Engineer: The binder covers a patch of helices and an adjoining loop on a DUF86 domain-containing protein from Pseudomonadota.

The target is: MKTSKKNLRTPDYLRHILDAIQQIEAYTSSMDYPAFQESRLILDAVVRNIEIIGEAARNISENDPAFTEQHANIPWEAMYAMRNRLAHGYFAVDARTVWQTIQDDLPELKGQISGVMKAD

The starting nanobody, numbered sequentially along its chain, is: EVQLVESGGGLVQAGGSLRLFCAASGFAVRSSNLAWLRQAPGKRREWVALIPGGGETVYAKSVKDRFTISRDNAKNTVSLQMNSLKPEDTAIYFCAKLQGDISISNASWGQGTQVTVSS

How do they meet?

Analyst: The nanobody's framework lies against the target loop around Ala72 and Asn73. CDR3 reaches a nonpolar patch at target Pro75, Ala78 and Met82, and runs along the acidic Asp104, Asp105 and Glu108. These structures and binding effects are model predictions, so experiments might show otherwise.

Engineer: What does Gly100→Leu do in CDR3?

Analyst: It comes out far behind the start in the prediction. Glycine only grazes target Asp104 and Asp105, and leucine leaves no reliable pose. The loop may lack room for a side chain here.

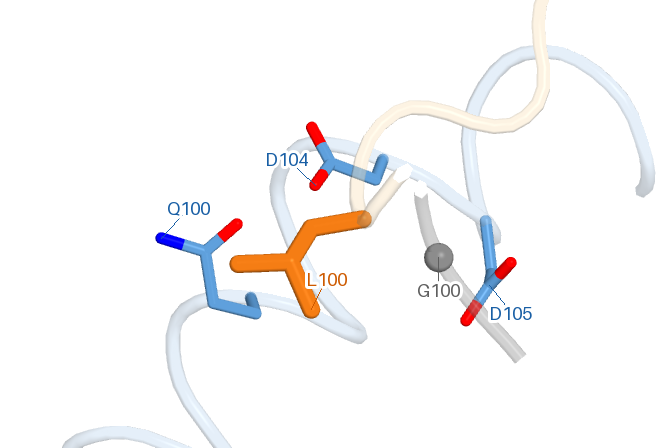
Gly100→Leu is overlaid on the earlier pose, with the old residue gray, the new orange, and target Gln100, Asp104 and Asp105 blue. These views use one predicted model apiece and draw its polar contacts as dashes; some don't hold up in repeat predictions, and the text doesn't count them.

Engineer: And Gly55→Asp, in CDR2?

Analyst: Predicted binding is about the same. Neither residue holds a target contact, though binder Asp101 now rests against target Arg85. The start remains the working design.

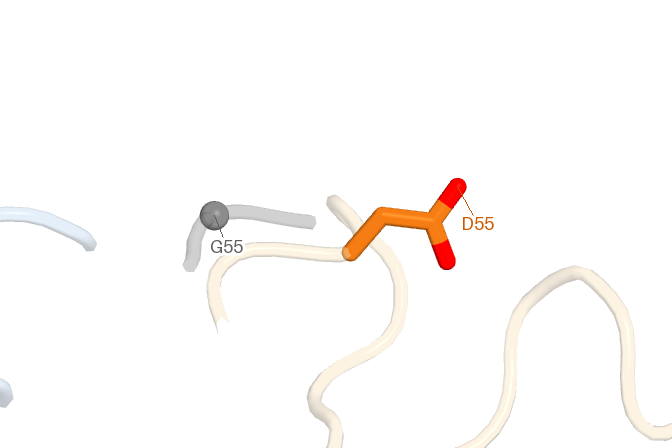
Gly55→Asp is shown with the old binder overlaid on the new pose.

Engineer: How does Asp101→Asn fare in CDR3?

Analyst: It is expected to be a stronger binder and becomes the working design. Aspartate forms a salt bridge with target Arg85 but sits near the negative target Asp105. Neutral asparagine gives up the bridge, keeps the backbone bond to Asp105, and hydrogen-bonds to target Thr101 and Asp105. Trading repulsion for hydrogen bonds probably outweighs the lost bridge.

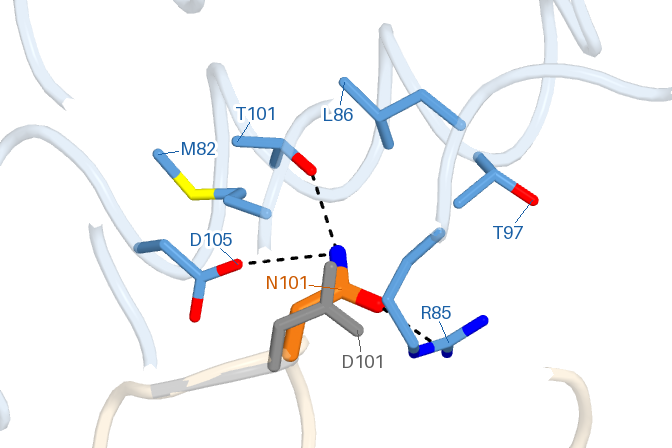
Asp101→Asn is shown with target Arg85, Thr101 and Asp105.

Engineer: What about Pro52→Leu in CDR2?

Analyst: The prediction is roughly level, so proline stays. Proline lies against target Arg85, whereas leucine only brushes it, and binder Ser103 loses its packing against target Asp105.

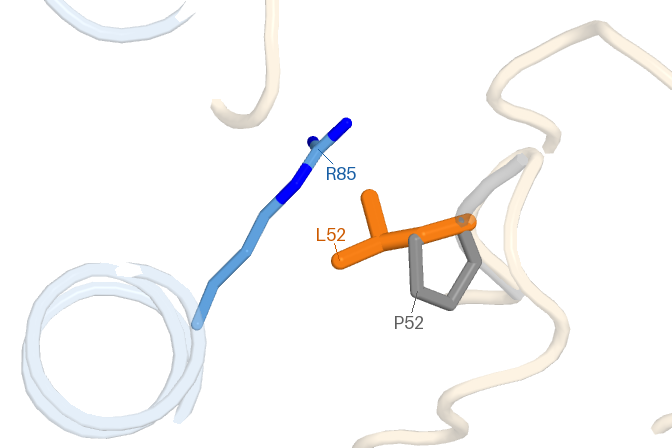
Pro52→Leu appears beside target Arg85.

Engineer: What follows from Ile102→Phe in CDR3?

Analyst: This swap comes out ahead in the prediction and is kept. Isoleucine contacts target Pro75, Ala78 and Asp105; phenylalanine also reaches Met79, Met82 and Thr101, suggesting the ring fills this largely nonpolar patch better. Binder Val58 and Asn101 gain contacts too, although Ser103 loses a hydrogen bond to target Glu108.

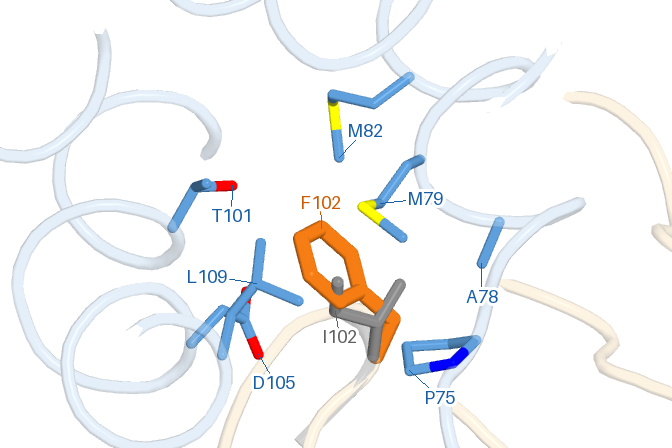
Ile102→Phe is shown among target Pro75, Ala78, Met79 and Met82.

Engineer: And Phe102→Asn at the same position?

Analyst: That is expected to be a far weaker binder. No dependable pose emerges, plausibly because a small polar amide cannot replace the ring's hydrophobic packing.

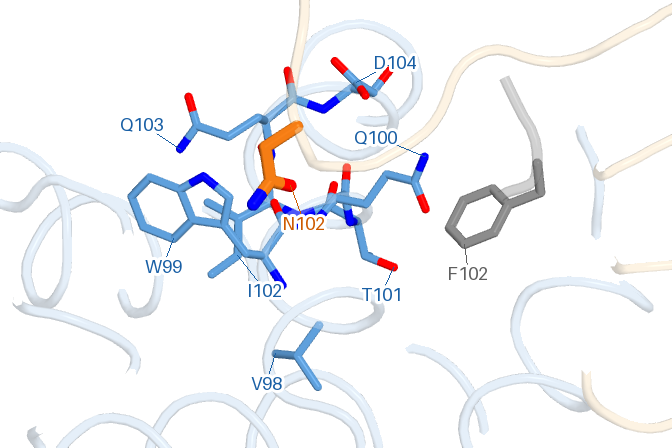
Phe102→Asn is overlaid on the earlier pose, with target Val98 through Asp104 drawn.

Engineer: What happens with Gly54→Tyr in CDR2?

Analyst: It about ties in the prediction and is dropped. Both residues bond to target Arg85 through their backbone, and the ring adds no contact.

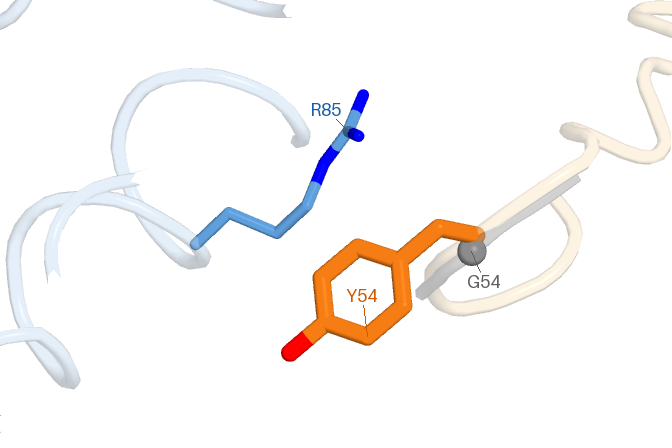
Gly54→Tyr appears with target Arg85.

Engineer: How does the round with Ser103→Arg in CDR3 go?

Analyst: The variant comes out far behind in the prediction, despite its acidic surroundings. Arginine loses serine's side-chain hydrogen bond and packing with target Asp105, and leans on Asp104. Binder Gln99 and Asn101 also lose contacts, though Phe102 gains target Leu109. The longer side chain may unsettle the loop.

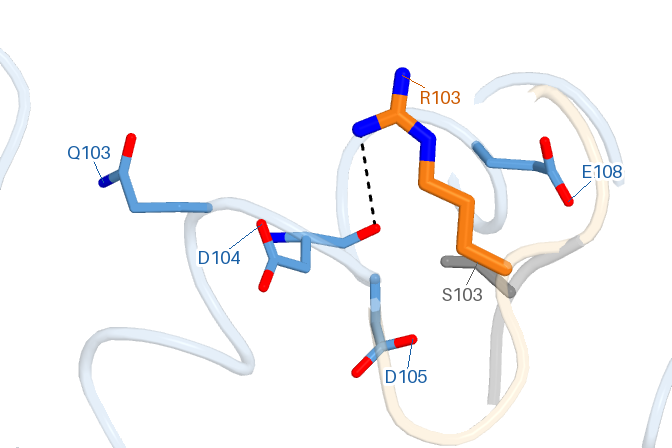
Ser103→Arg is shown with target Asp104, Asp105 and Glu108.

Engineer: What about Gly100→Ala?

Analyst: A much weaker binder is expected. Glycine skims target Gln100, Asp104 and Asp105, and just adding a methyl leaves the pose uncertain. That suggests tight space, or a backbone shape that needs glycine.

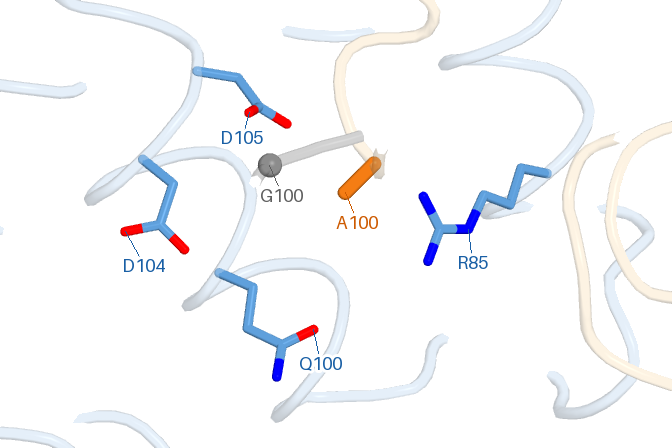
Gly100→Ala appears with target Arg85, Gln100, Asp104 and Asp105.

Engineer: And Ile104→Met, further along CDR3?

Analyst: It comes out behind in the prediction. Its backbone bond to target Glu108 persists, so the local contact doesn't explain this. Elsewhere, binder Trp47 loses target Asn73 and binder Asn101 loses a hydrogen bond to target Asp105, perhaps outweighing gains at binder Phe102 and Ser103.

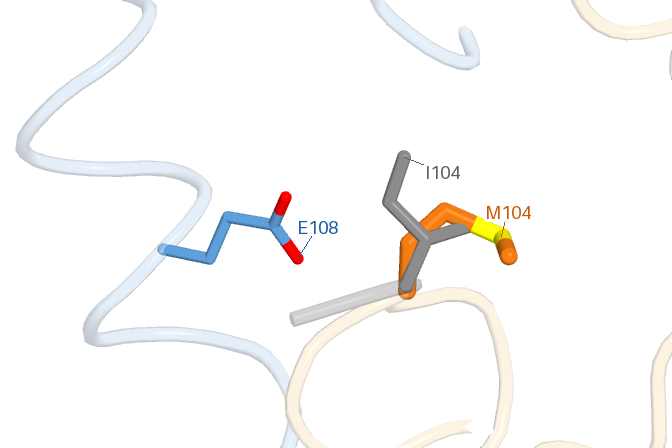
Ile104→Met is shown beside target Glu108.

Engineer: What does Gly100→Tyr give?

Analyst: In the prediction it falls far behind. With a ring replacing glycine's light touch on the target, the complex has no trustworthy pose, consistent with leucine and alanine.

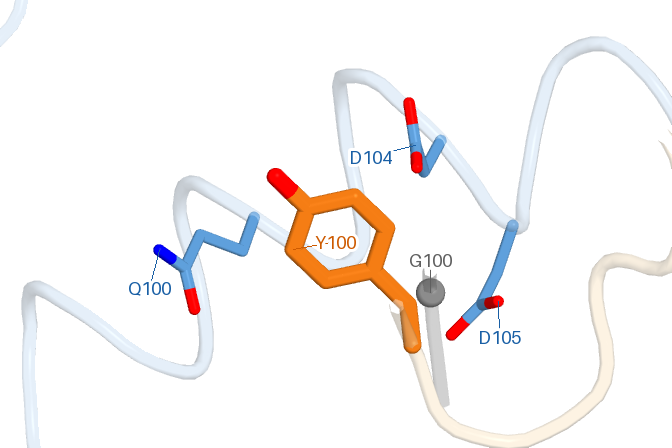
Gly100→Tyr is overlaid on the earlier pose near target Gln100, Asp104 and Asp105.

Engineer: How about Pro52→Trp?

Analyst: This is expected to be a stronger binder, and it becomes the working design. Proline by now only grazes target Arg85, while tryptophan lies against Ala81, Met82 and Arg85. Its broad ring apparently spans a gap that leucine cannot. The gain comes despite lost hydrogen bonds from binder Gly54 and Asn101, and Phe102 leaving target Met79.

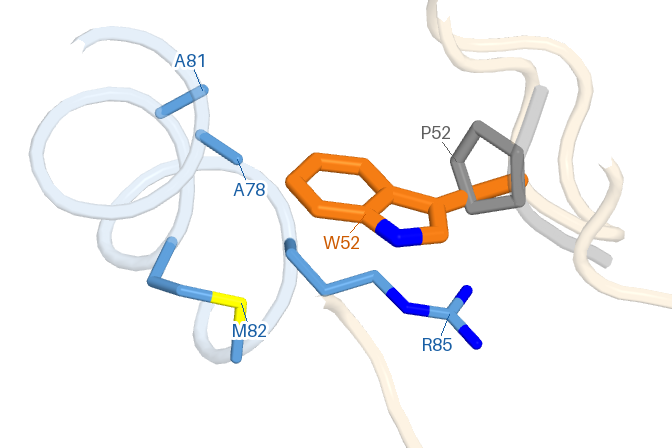
Pro52→Trp is shown with target Ala78, Ala81, Met82 and Arg85.

Engineer: And Tyr59→Arg in CDR2?

Analyst: Expected binding hardly moves, and tyrosine stays. Either residue only brushes target Glu77, so the new charge forms no salt bridge.

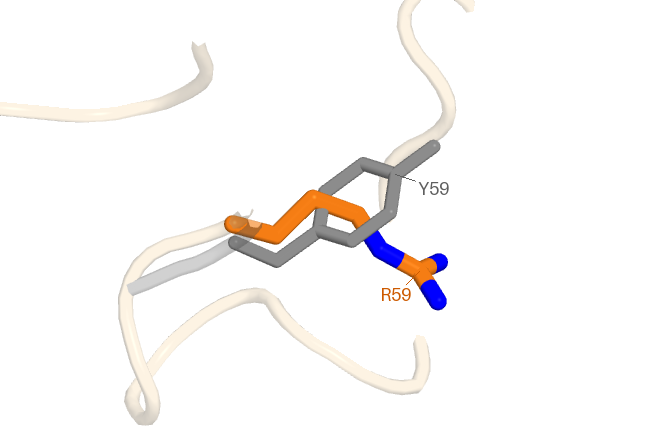
Tyr59→Arg is shown with no target residue close enough to draw.

Engineer: Where does Ser103→Asn land?

Analyst: Behind the working design in the prediction. Asparagine still sits against target Asp105 and Glu108 but loses serine's side-chain hydrogen bonds to Asp105 and the Asp104 backbone. Contacts also shift at binder Trp47 and Asn101. As with arginine, a longer group seems to fit less well than the short hydroxyl.

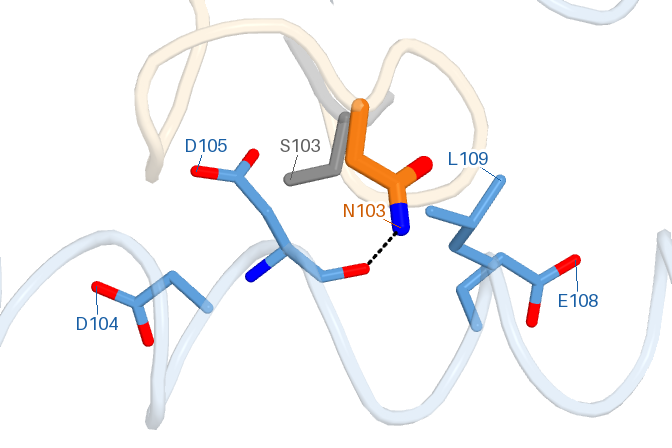
Ser103→Asn appears with target Asp104, Asp105 and Glu108.

Engineer: What about Ser105→Lys in CDR3?

Analyst: The two are about even in the prediction, so serine stays. Lysine keeps the backbone bond to target Glu108 and replaces the side-chain hydrogen bond with packing, without forming a salt bridge.

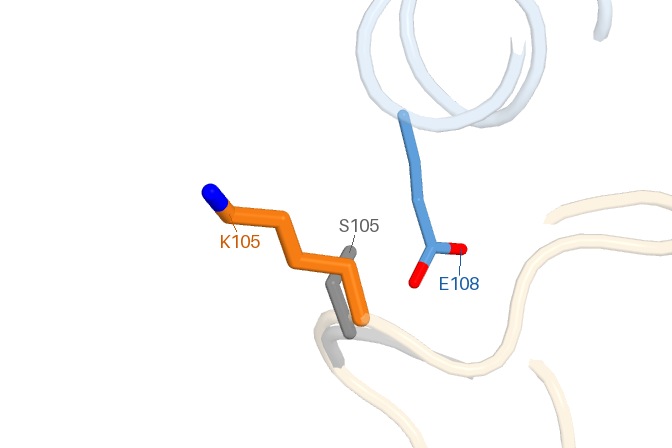
Ser105→Lys is shown beside target Glu108.

Engineer: And Gly53→Ala in CDR2?

Analyst: It makes no clear predicted difference and is not kept. Glycine scarcely reaches target Arg85, and alanine has no lasting contact.

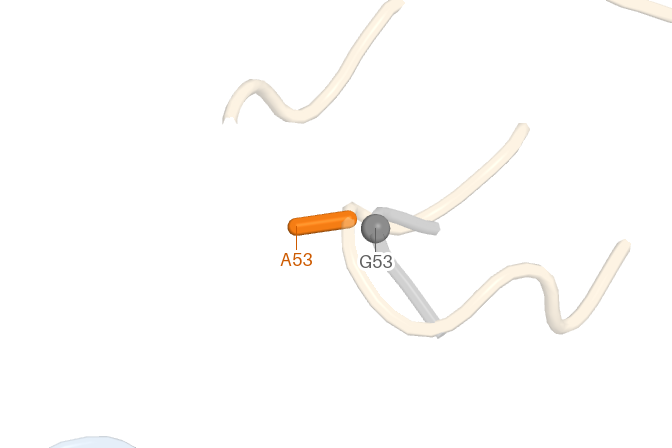
Gly53→Ala appears with no target residue near enough to draw.

Engineer: How does Asn101→Phe do?

Analyst: It is expected to be a weaker binder. In the working design, asparagine touches target Met82 and hydrogen-bonds to Arg85, Thr101 and Asp105. The ring rests on target Arg85 and Thr97 but cannot make those side-chain bonds, which likely explains the decline. Framework Arg44 and Trp47 also lose contacts with the target loop.

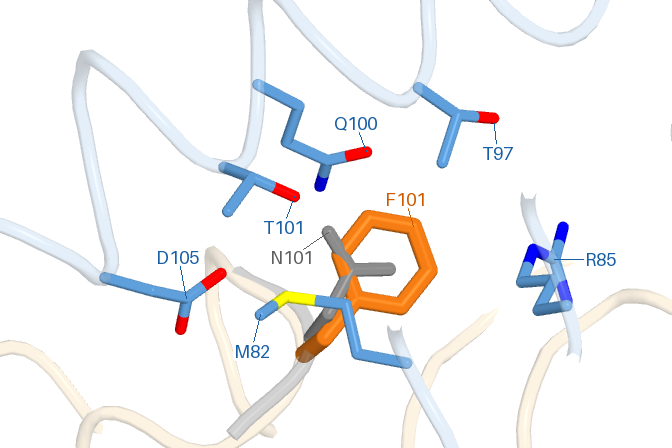
Asn101→Phe is shown among target Arg85, Thr97, Thr101 and Asp105.

Engineer: What happens with Ser105→Asp?

Analyst: Predicted binding is much the same, and serine stays. Aspartate puts a like charge against target Glu108 but retains the backbone bond. Taken with lysine, this suggests the backbone matters more here than the charge.

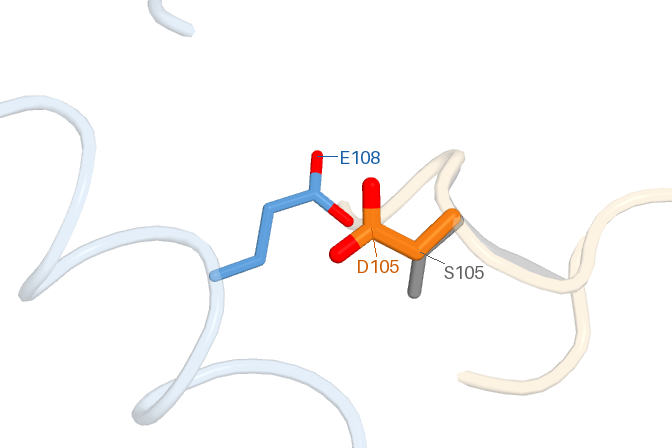
Ser105→Asp appears beside target Glu108.

Engineer: Which design leads overall?

Analyst: Pro52→Trp/Asp101→Asn/Ile102→Phe, which is expected to be a far stronger binder than the start and has a confidently modelled interface.

Its sequence is: EVQLVESGGGLVQAGGSLRLFCAASGFAVRSSNLAWLRQAPGKRREWVALIWGGGETVYAKSVKDRFTISRDNAKNTVSLQMNSLKPEDTAIYFCAKLQGNFSISNASWGQGTQVTVSS

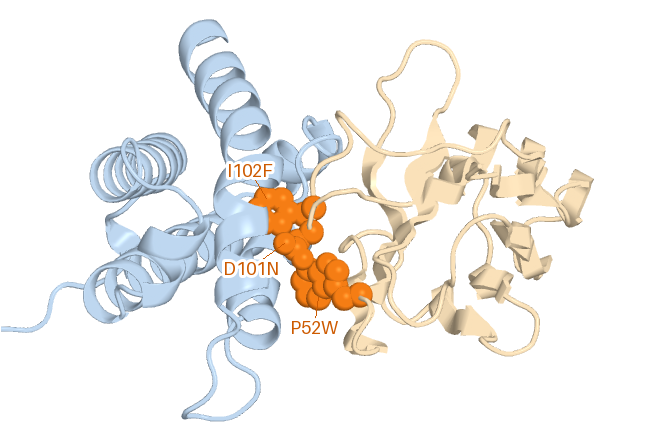
The whole complex shows the target pale blue and the binder pale orange, with Pro52→Trp/Asp101→Asn/Ile102→Phe as orange spheres.

Engineer: What does this target want from a binder?

Analyst: The predictions favor large aromatics at binder positions 52 and 102: tryptophan over target Ala81, Met82 and Arg85, and phenylalanine on the patch around Pro75 and Ala78. Beside target Asp105 they favor compact, neutral hydrogen bonders, asparagine at binder position 101 and serine at 103. Framework Trp47 holds the target loop, while the backbone of binder Ile104 and Ser105 holds target Glu108.

On the binder, they argue against replacing Gly100, a negative charge or a phenyl ring at 101, a small polar residue at 102, longer side chains at 103, and methionine at 104. The swaps tried at 53, 54, 55, 59 and 105 are tolerated but bring no predicted gain.